Q: An arginine stands out in a cysteine-containing loop of this target, a bacterial DUF1364 domain-containing protein. How does the antibody Fv meet it?

The target sequence: MRIIFPVKKLTAIQKSAKGENCTLRIPGVCTGDQATVVLCHAPYPGRFGSRKHNWWAAYGCSACHDHIDHRDGYHPLTEFDWMPAIHETQTKLIEKGLMTVTA

The starting Fv: VH: EVKLHQSGAELVNPGASVKISCKAPGYDDKYQFLEWVKQRPGHGLEWIGEIDPVDDKTNYNEKFKDKATFTADTSSNTAYMQLSSLTSDDSAVYYCAKKLNYYWGQGTTVTVSS VL: DIELTQSPSSMYASLGERVTITCKASQDVRKYLNWFQQKPGKSPKTLIYHTNKLQDGVPSRFSGSGSGQDYSLIISSLEFEDMGIYYCLQMYSAPFTFGGGTKLELK

Here is the predicted structure of the unmutated complex.
Amino acid sequence: MRIIFPVKKLTAIQKSAKGENCTLRIPGVCTGDQATVVLCHAPYPGRFGSRKHNWWAAYGCSACHDHIDHRDGYHPLTEFDWMPAIHETQTKLIEKGLMTVTA
Amino acid sequence: EVKLHQSGAELVNPGASVKISCKAPGYDDKYQFLEWVKQRPGHGLEWIGEIDPVDDKTNYNEKFKDKATFTADTSSNTAYMQLSSLTSDDSAVYYCAKKLNYYWGQGTTVTVSS
Amino acid sequence: DIELTQSPSSMYASLGERVTITCKASQDVRKYLNWFQQKPGKSPKTLIYHTNKLQDGVPSRFSGSGSGQDYSLIISSLEFEDMGIYYCLQMYSAPFTFGGGTKLELK
């Protein structure tokens, strides 16, 4: 199963984070600084390795991003922390037309 | 010039509770944790804790976990801090602030009578 | 808890003077350090956040610098309205903690 994005769409998805609300909102960590929001790739325990996908990601401020990256591959967040953030981010990507769902 | 508006001064009896409100203007739709801070004369500033008004997630300073309870009402853009079992040590000015750059409210003075 | 030690605890300075206030953290706070000013009877006013980002509406004579455990607030040319008490605040690790303050008075 593969999802293929044109090169322009991959770049557009990453740029889409600028000015958005942080979706991770880690207590004691999150600043909410919209100017620093980037696309943070979520953990993916895929069978064929860990290819990072822009659609399996969450908008996160630099403080939340730094918190996630400061563990040696260890994410302190669980799936229950990540799933709402990914859902909110994908909803935004669909609204922006950067992600399409066909029935 | 965006200011948080806090409820007015409180004079209360020992053992009572008080609920302080902190209202954000509605034109800033950025979601940030709301911080609560205590200032006593001659004692500097102490962080009480924070609340995310979007999902009510909180982080309390252990020192205040049995004293303060945070709530938020996103429909009115208002957060609340309840202080319980008041003693003279709770007499202080209490501030709310938005987390990013500590955009401060005007403060609420609580005086616990003897 | 991370302790913040401000220096000096109080000082006198002349108009136009360059003023430096320091804040030393007991551990690395990764630049998550803010500066604010409080005048008697008033609420605090944030000047600098994240080490060196100037808050909207704050004059450019205020600046901040630092990394690791050592941070500074600088007023390049002191003005009369700059009198008051200055505090640092670390926001790297909860519980977030404040410095003890630096009282700045006109000479």
């Amino acid at each position: 199963m593969r999802i293929i994005f044109p090169v322009k769409k991959l770049t557009a998805i990453q740029k889409s984070a600028k000015g958005e609300n942080c979706t991770l909102r880690i207590p004691g960590v999150c600043t909410g600084d919209q100017a620093t929001v980037v696309l943070c790739h979520a953990p993916y325990p895929g069978r064929f390795g860990s290819r990072k996908h822009n659609w399996w990601a969450a908008y996160g401020c630099s403080a939340c991003h730094d918190h996630i990256d400061h563990r040696d591959g260890y994410h302190p967040l669980t799936e229950f922390d990540w799933m709402p953030a990914i859902h909110e981010t994908q909803t935004k990507l669909i609204e922006k037309g950067l992600m399409t769902v066909t029935a | 010039e965006v200011k948080l508006h806090q409820s007015g001064a409180e004079l209360v009896n020992p053992g009572a509770s008080v609920k302080i409100s902190c209202k954000a203007p509605g034109y800033d739709d950025k979601y940030q944790f709301l911080e609560w801070v205590k200032q006593r004369p001659g004692h500097g500033l102490e962080w009480i804790g924070e609340i995310d008004p979007v999902d009510d997630k909180t982080n309390y300073n252990e020192k205040f976990k049995d004293k303060a309870t945070f709530t938020a009402d996103t429909s009115s853009n208002t957060a609340y801090m309840q202080l319980s079992s008041l003693t003279s040590d709770d007499s202080a000015v209490y501030y709310c602030a938005k987390k990013l750059n500590y955009y401060w409210g005007q403060g609420t003075t609580v005086t616990v009578s003897s | 808890d991370i302790e913040l030690t401000q220096s000096p605890s109080s000082m006198y300075a002349s108009l136009g003077e360059r003023v430096t206030i320091t804040c030393k953290a007991s551990q690395d706070v990764r630049k998550y350090l803010n500066w604010f000013q409080q005048k008697p009877g008033k609420s605090p006013k944030t000047l600098i956040y994240h080490t060196n980002k100037l808050q909207d509406g704050v004059p450019s004579r205020f600046s901040g610098s630092g990394s690791g455990q050592d941070y500074s607030l600088i007023i390049s040319s002191l003005e009369f309205e700059d009198m008051g008490i200055y505090y640092c605040l670390q926001m790297y690790s909860a519980p977030f903690t404040f410095g003890g303050g630096t009282k700045l008075e006109l000479k």

A: All structures and binding changes here are computed predictions, not measurements. H: and L: mark the antibody's heavy and light chains, each numbered sequentially; target residues have no prefix. That arginine, R25, forms a salt bridge with H:D52, while H:F33 rests against R25, P27 and C30.

Q: If I try H:Q32A, H:D52V and H:D56G, what would you anticipate?

A: A predicted decline. Valine cannot keep the salt bridge to R25, a possible cost, while the other replaced residues have no steady contacts. The variant's placement is uncertain.

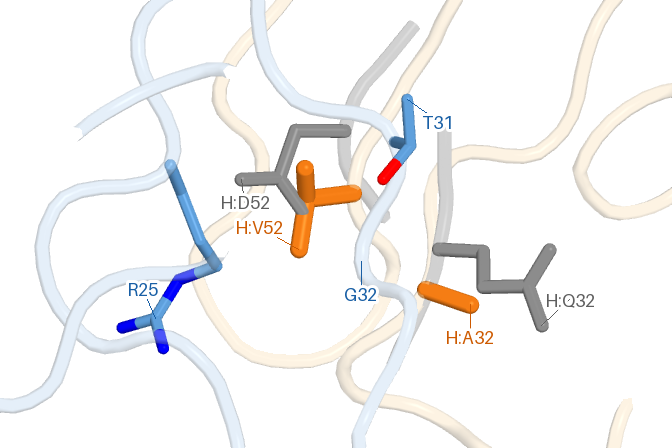
H:D52V and H:Q32A near R25, T31 and G32, with old side chains gray, new ones orange and target residues blue. Throughout, dashed lines are the polar contacts of just the one model drawn; a bond that most other predictions lack is treated as absent in the text.

Q: Should I expect H:E50H, H:L100M and L:Y32F to change binding?

A: Yes, for the worse, as modelled. In the parent sequence, H:E50 hydrogen-bonds to the G28 backbone, L:Y32 bonds to D66, and H:L100 touches D33. No reliable pose emerges, but losing the carboxylate and hydroxyl plausibly costs those bonds.

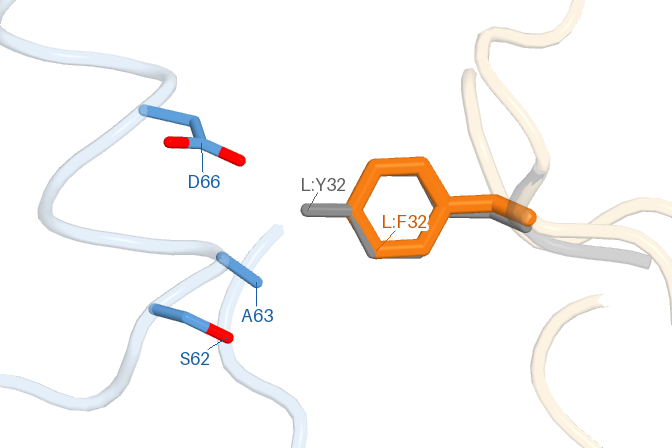
L:Y32F overlaid on the parent pose, near A63 and D66.

Q: True or false: the design with H:D52G, H:V54I and L:Y92W binds less tightly.

A: False; it is predicted to bind more tightly, and becomes the parent sequence. Glycine gives up the salt bridge, but H:I54 now leans on R25 and H:N59 on P27. Where tyrosine only grazes G28, the larger L:W92 reaches D66 and H70. The added packing may outweigh the lost bridge.

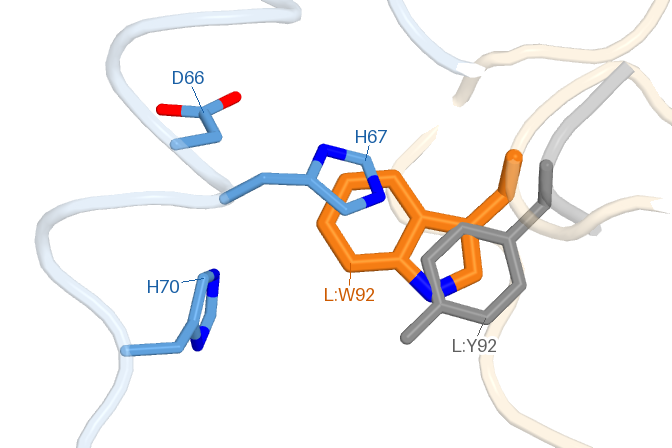
L:Y92W beside D66, H67 and H70.

Q: Is binding preserved, improved or reduced following H:Y31N, H:E50Y and L:A94L?

A: Reduced, in the prediction. H:N31 adds a hydrogen bond to N21, but H:Y50 trades the G28 bond for packing against P27, and L:L94 finds no steady partner. The pose shifts and H:F33 leaves C30, perhaps because tyrosine crowds the loop.

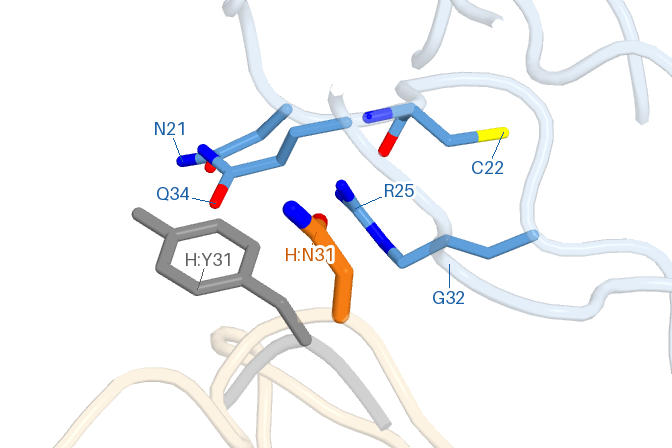
H:Y31N beside N21, G32 and Q34.

Q: What's the verdict on H:K99R with H:L100P?

A: Unfavorable: much weaker predicted binding, with no dependable pose. H:K99 normally hydrogen-bonds to the C30 backbone, next to H:L100 on D33. Bulkier arginine or rigid proline could distort that arrangement.

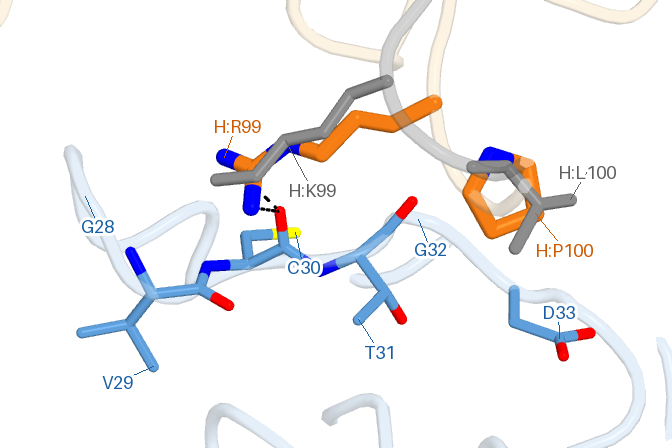
H:K99R and H:L100P along G28 to D33.

Q: Can H:Q32F, H:L100I and L:S93T be regarded as beneficial?

A: No, they are predicted to be detrimental. H:F32 grazes T31 as glutamine does, H:I100 keeps the D33 contact, and L:T93 stays unengaged, so the contacts don't explain the decline.

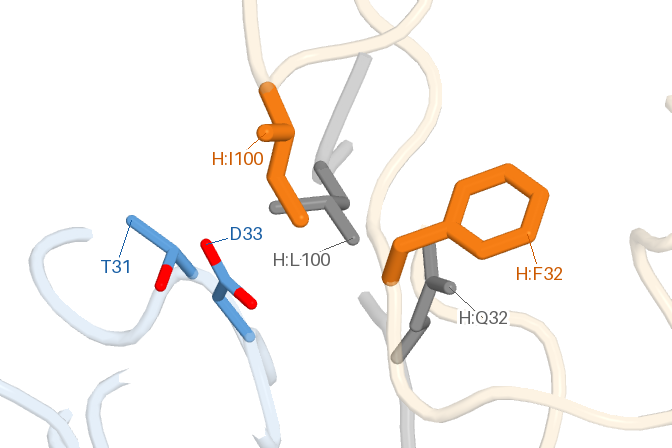
H:L100I and H:Q32F near T31 and D33.

Q: What would you anticipate from H:Y31T, L:R30T and L:W92N?

A: A steep predicted decline. Large side chains touching N21, H70 and D66 give way to small polar ones. Lost packing is a plausible cause, though the new arrangement is unresolved.

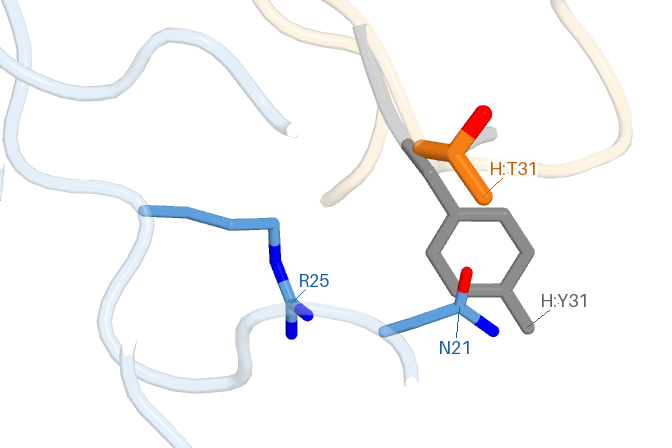
H:Y31T overlaid on the parent pose, near N21 and R25.

Q: Do H:F33I, H:T58L and L:Y32W leave binding intact or change it?

A: They change it greatly for the worse in the model, with no clear placement. Isoleucine removes the ring covering R25, P27 and C30, and tryptophan lacks the tyrosine hydroxyl suited to bonding D66. Either may matter; H:T58 only skims P27.

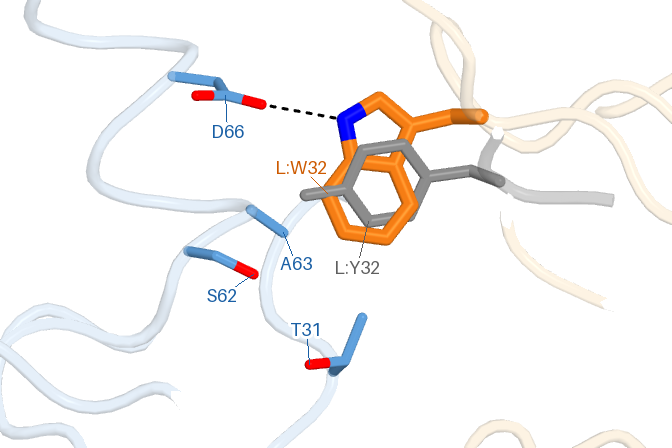
L:Y32W near T31, A63 and D66.

Q: True or false: H:Y31T with H:I54V loosens binding.

A: False; predicted binding tightens, making this the parent sequence. H:T31 contacts Q34 instead of N21, valine keeps the R25 contact, and H:P53 joins it there. Smaller side chains may let these loops settle closer.

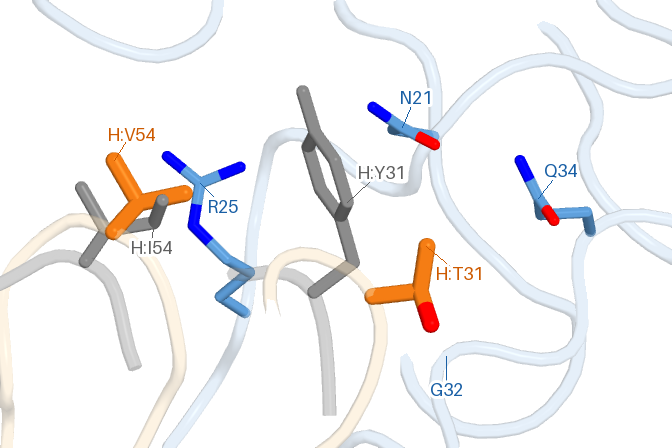
H:Y31T and H:I54V near N21, R25 and Q34.

Q: Is binding preserved after H:D55G, H:L100V and L:Y32I?

A: It is predicted to fall. H:G55 loses a faint touch on R25, H:V100 moves from D33 to G32, and L:I32 meets T31 instead of A63 and D66. A new salt bridge from L:R30 to D66 apparently fails to compensate.

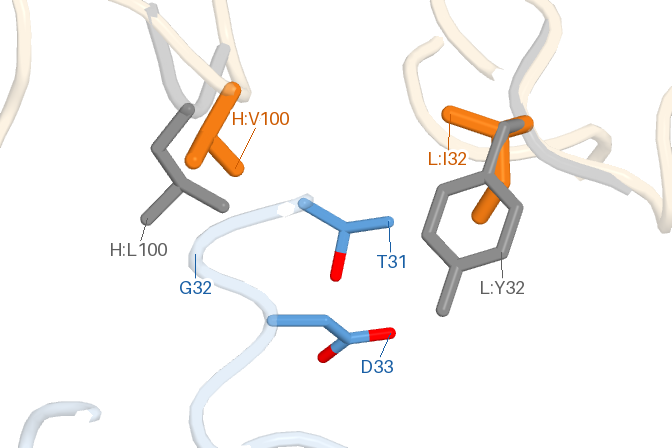
L:Y32I and H:L100V near T31, G32 and D33, with the parent overlaid on the new pose.

Q: What's the verdict on H:T31V, H:L100F and L:Y32Q?

A: Unfavorable: far weaker computed binding. H:V31 switches from Q34 to N21, and H:F100 stays on D33. L:Q32 loses A63 and D66, and L:W92 also leaves D66, suggesting a loosened light-chain grip.

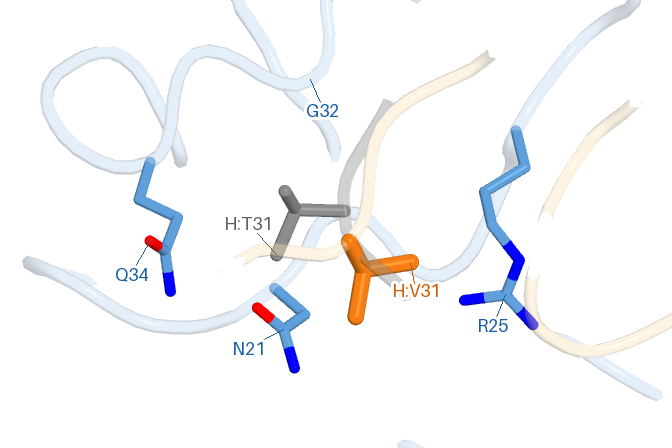
H:T31V near N21, R25 and Q34.

Q: Is H:F33L with L:W92F beneficial?

A: No, it is modelled as strongly detrimental, without a trustworthy pose. Leucine removes the flat face against R25, P27 and C30, and phenylalanine shrinks the ring touching D66 and H67. Both could cost packing.

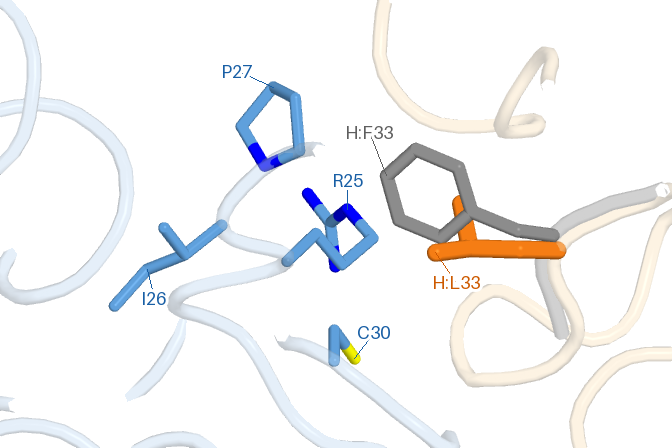
H:F33L overlaid on the parent pose, near R25, P27 and C30.

Q: If I try H:T31Y, H:F33W and H:G52V, what should I anticipate?

A: A predicted improvement, giving a new parent sequence. H:Y31 returns from Q34 to N21, H:W33 covers R25, P27 and C30 with a broader ring, and H:V52 reaches R25 as H:P53 and H:V54 withdraw. H:D28 gains hydrogen bonds to N21 and Q34. Ring and valine plausibly suit arginine's flat head and hydrocarbon stem, but no replacement can be credited alone.

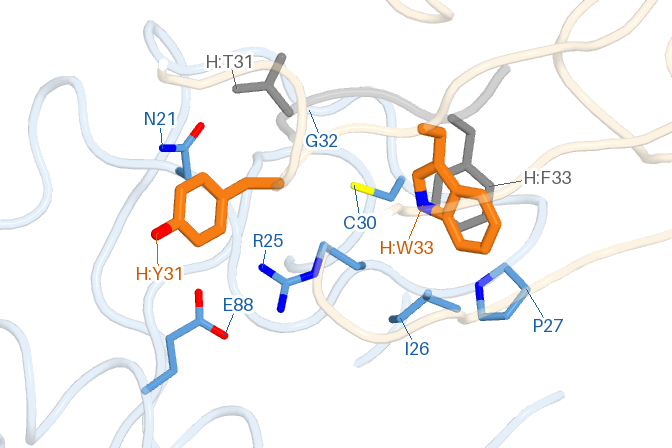
H:F33W and H:T31Y near N21, R25, P27 and C30.

Q: Should H:V54W with H:L100R leave binding intact?

A: No, expect a change for the worse. H:W54, like valine, hardly reaches R25. H:R100 adds a salt bridge to D33 and a backbone bond to T31, so the contacts leave the decline unexplained.

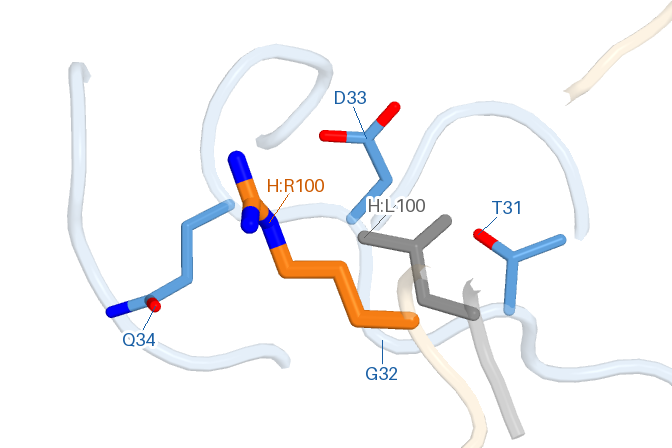
H:L100R beside T31, G32 and D33.

Q: True or false: H:D28E, H:E50V and H:L100H weaken binding.

A: True, and severely, by prediction. The pose is unsettled, but valine cannot reproduce the side-chain bond to G28, longer glutamate may misalign with N21 and Q34, and histidine changes the surface facing D33.

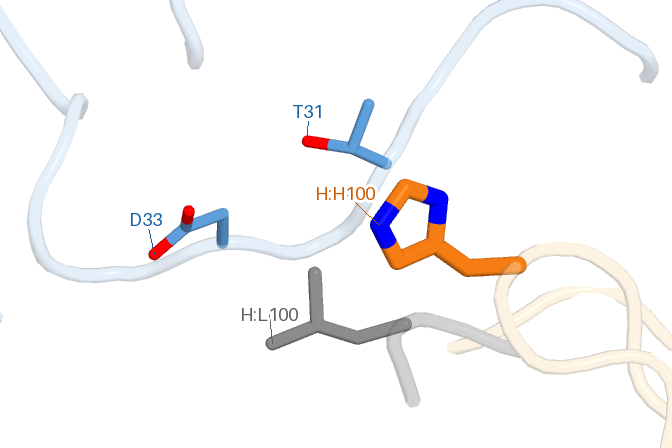
H:L100H near T31 and D33.

Q: Is binding preserved, improved or reduced with H:Q32P, L:W92Y and L:S93N?

A: Greatly reduced, as computed. Proline removes the hydrogen bonds H:Q32 now makes to N21 and Q34, and H:D28 loses its own. Both new light-chain residues merely brush G28, so the broken polar network is the likelier cause.

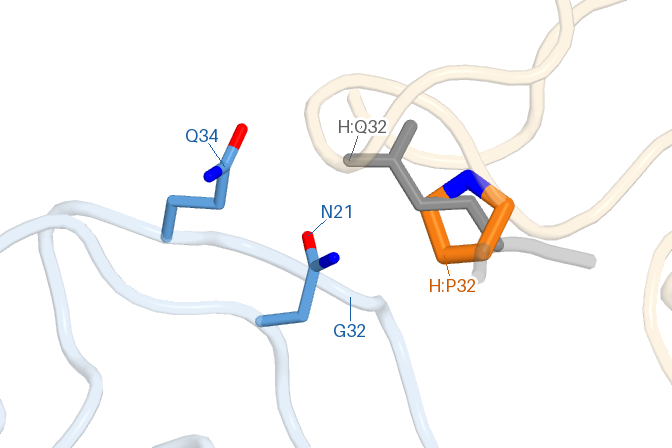
H:Q32P near N21, G32 and Q34.

Q: What's the verdict on H:Y31N, H:V54A and H:L100V?

A: Unfavorable: much weaker predicted binding. H:N31 leaves N21 for a backbone bond with R25, H:A54 loses its faint R25 contact, and H:V100 moves from D33 to G32 and Q34. H:D28 again loses its hydrogen bonds, which may explain the drop.

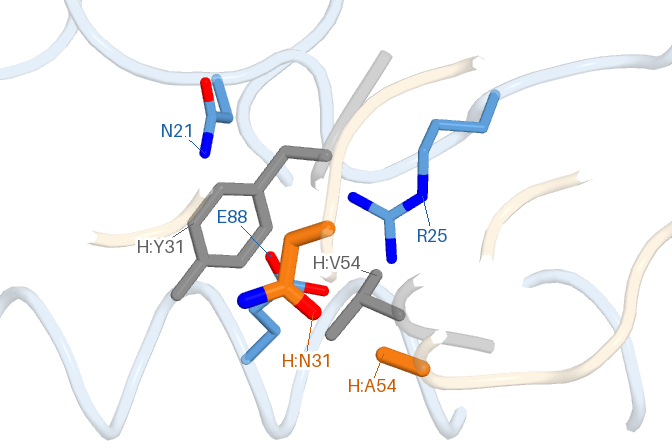
H:Y31N and H:V54A near N21, R25 and E88.

Q: Which design is best overall?

A: The one differing from the start by H:F33W, H:D52V and L:Y92W. Its predicted binding is far better, with moderate confidence in the interface.

Its sequence: VH: EVKLHQSGAELVNPGASVKISCKAPGYDDKYQWLEWVKQRPGHGLEWIGEIVPVDDKTNYNEKFKDKATFTADTSSNTAYMQLSSLTSDDSAVYYCAKKLNYYWGQGTTVTVSS VL: DIELTQSPSSMYASLGERVTITCKASQDVRKYLNWFQQKPGKSPKTLIYHTNKLQDGVPSRFSGSGSGQDYSLIISSLEFEDMGIYYCLQMWSAPFTFGGGTKLELK

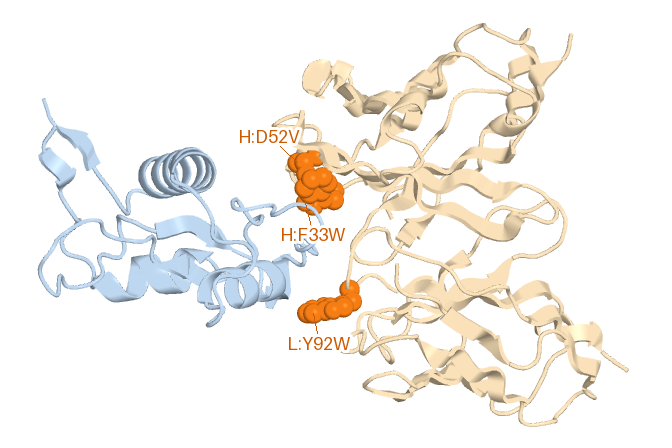
The final complex, with the target pale blue, the binder pale orange and side chains differing from the start as orange spheres.

Q: What does this target want from a binder?

A: The predictions favor a broad aromatic, H:W33, over R25, P27 and C30, with compact H:V52 beside R25 and acidic H:D55 supplying the salt bridge. H:E50, H:K57 and H:K99 hydrogen-bond to the loop's backbone, while polar H:D28 and H:Q32 hold N21 and Q34. Packing from H:Y31, H:N59, H:L100 and L:F96 completes the interface.

They disfavor aliphatic residues at heavy position 33, proline within these contact loops, and replacing H:E50, H:L100, L:Y32 or L:W92, although the last two contribute little contact in the final pose. These lessons all come from combined replacements, so context matters: H:D52V and H:Y31T each appear in both a predicted gain and a predicted loss.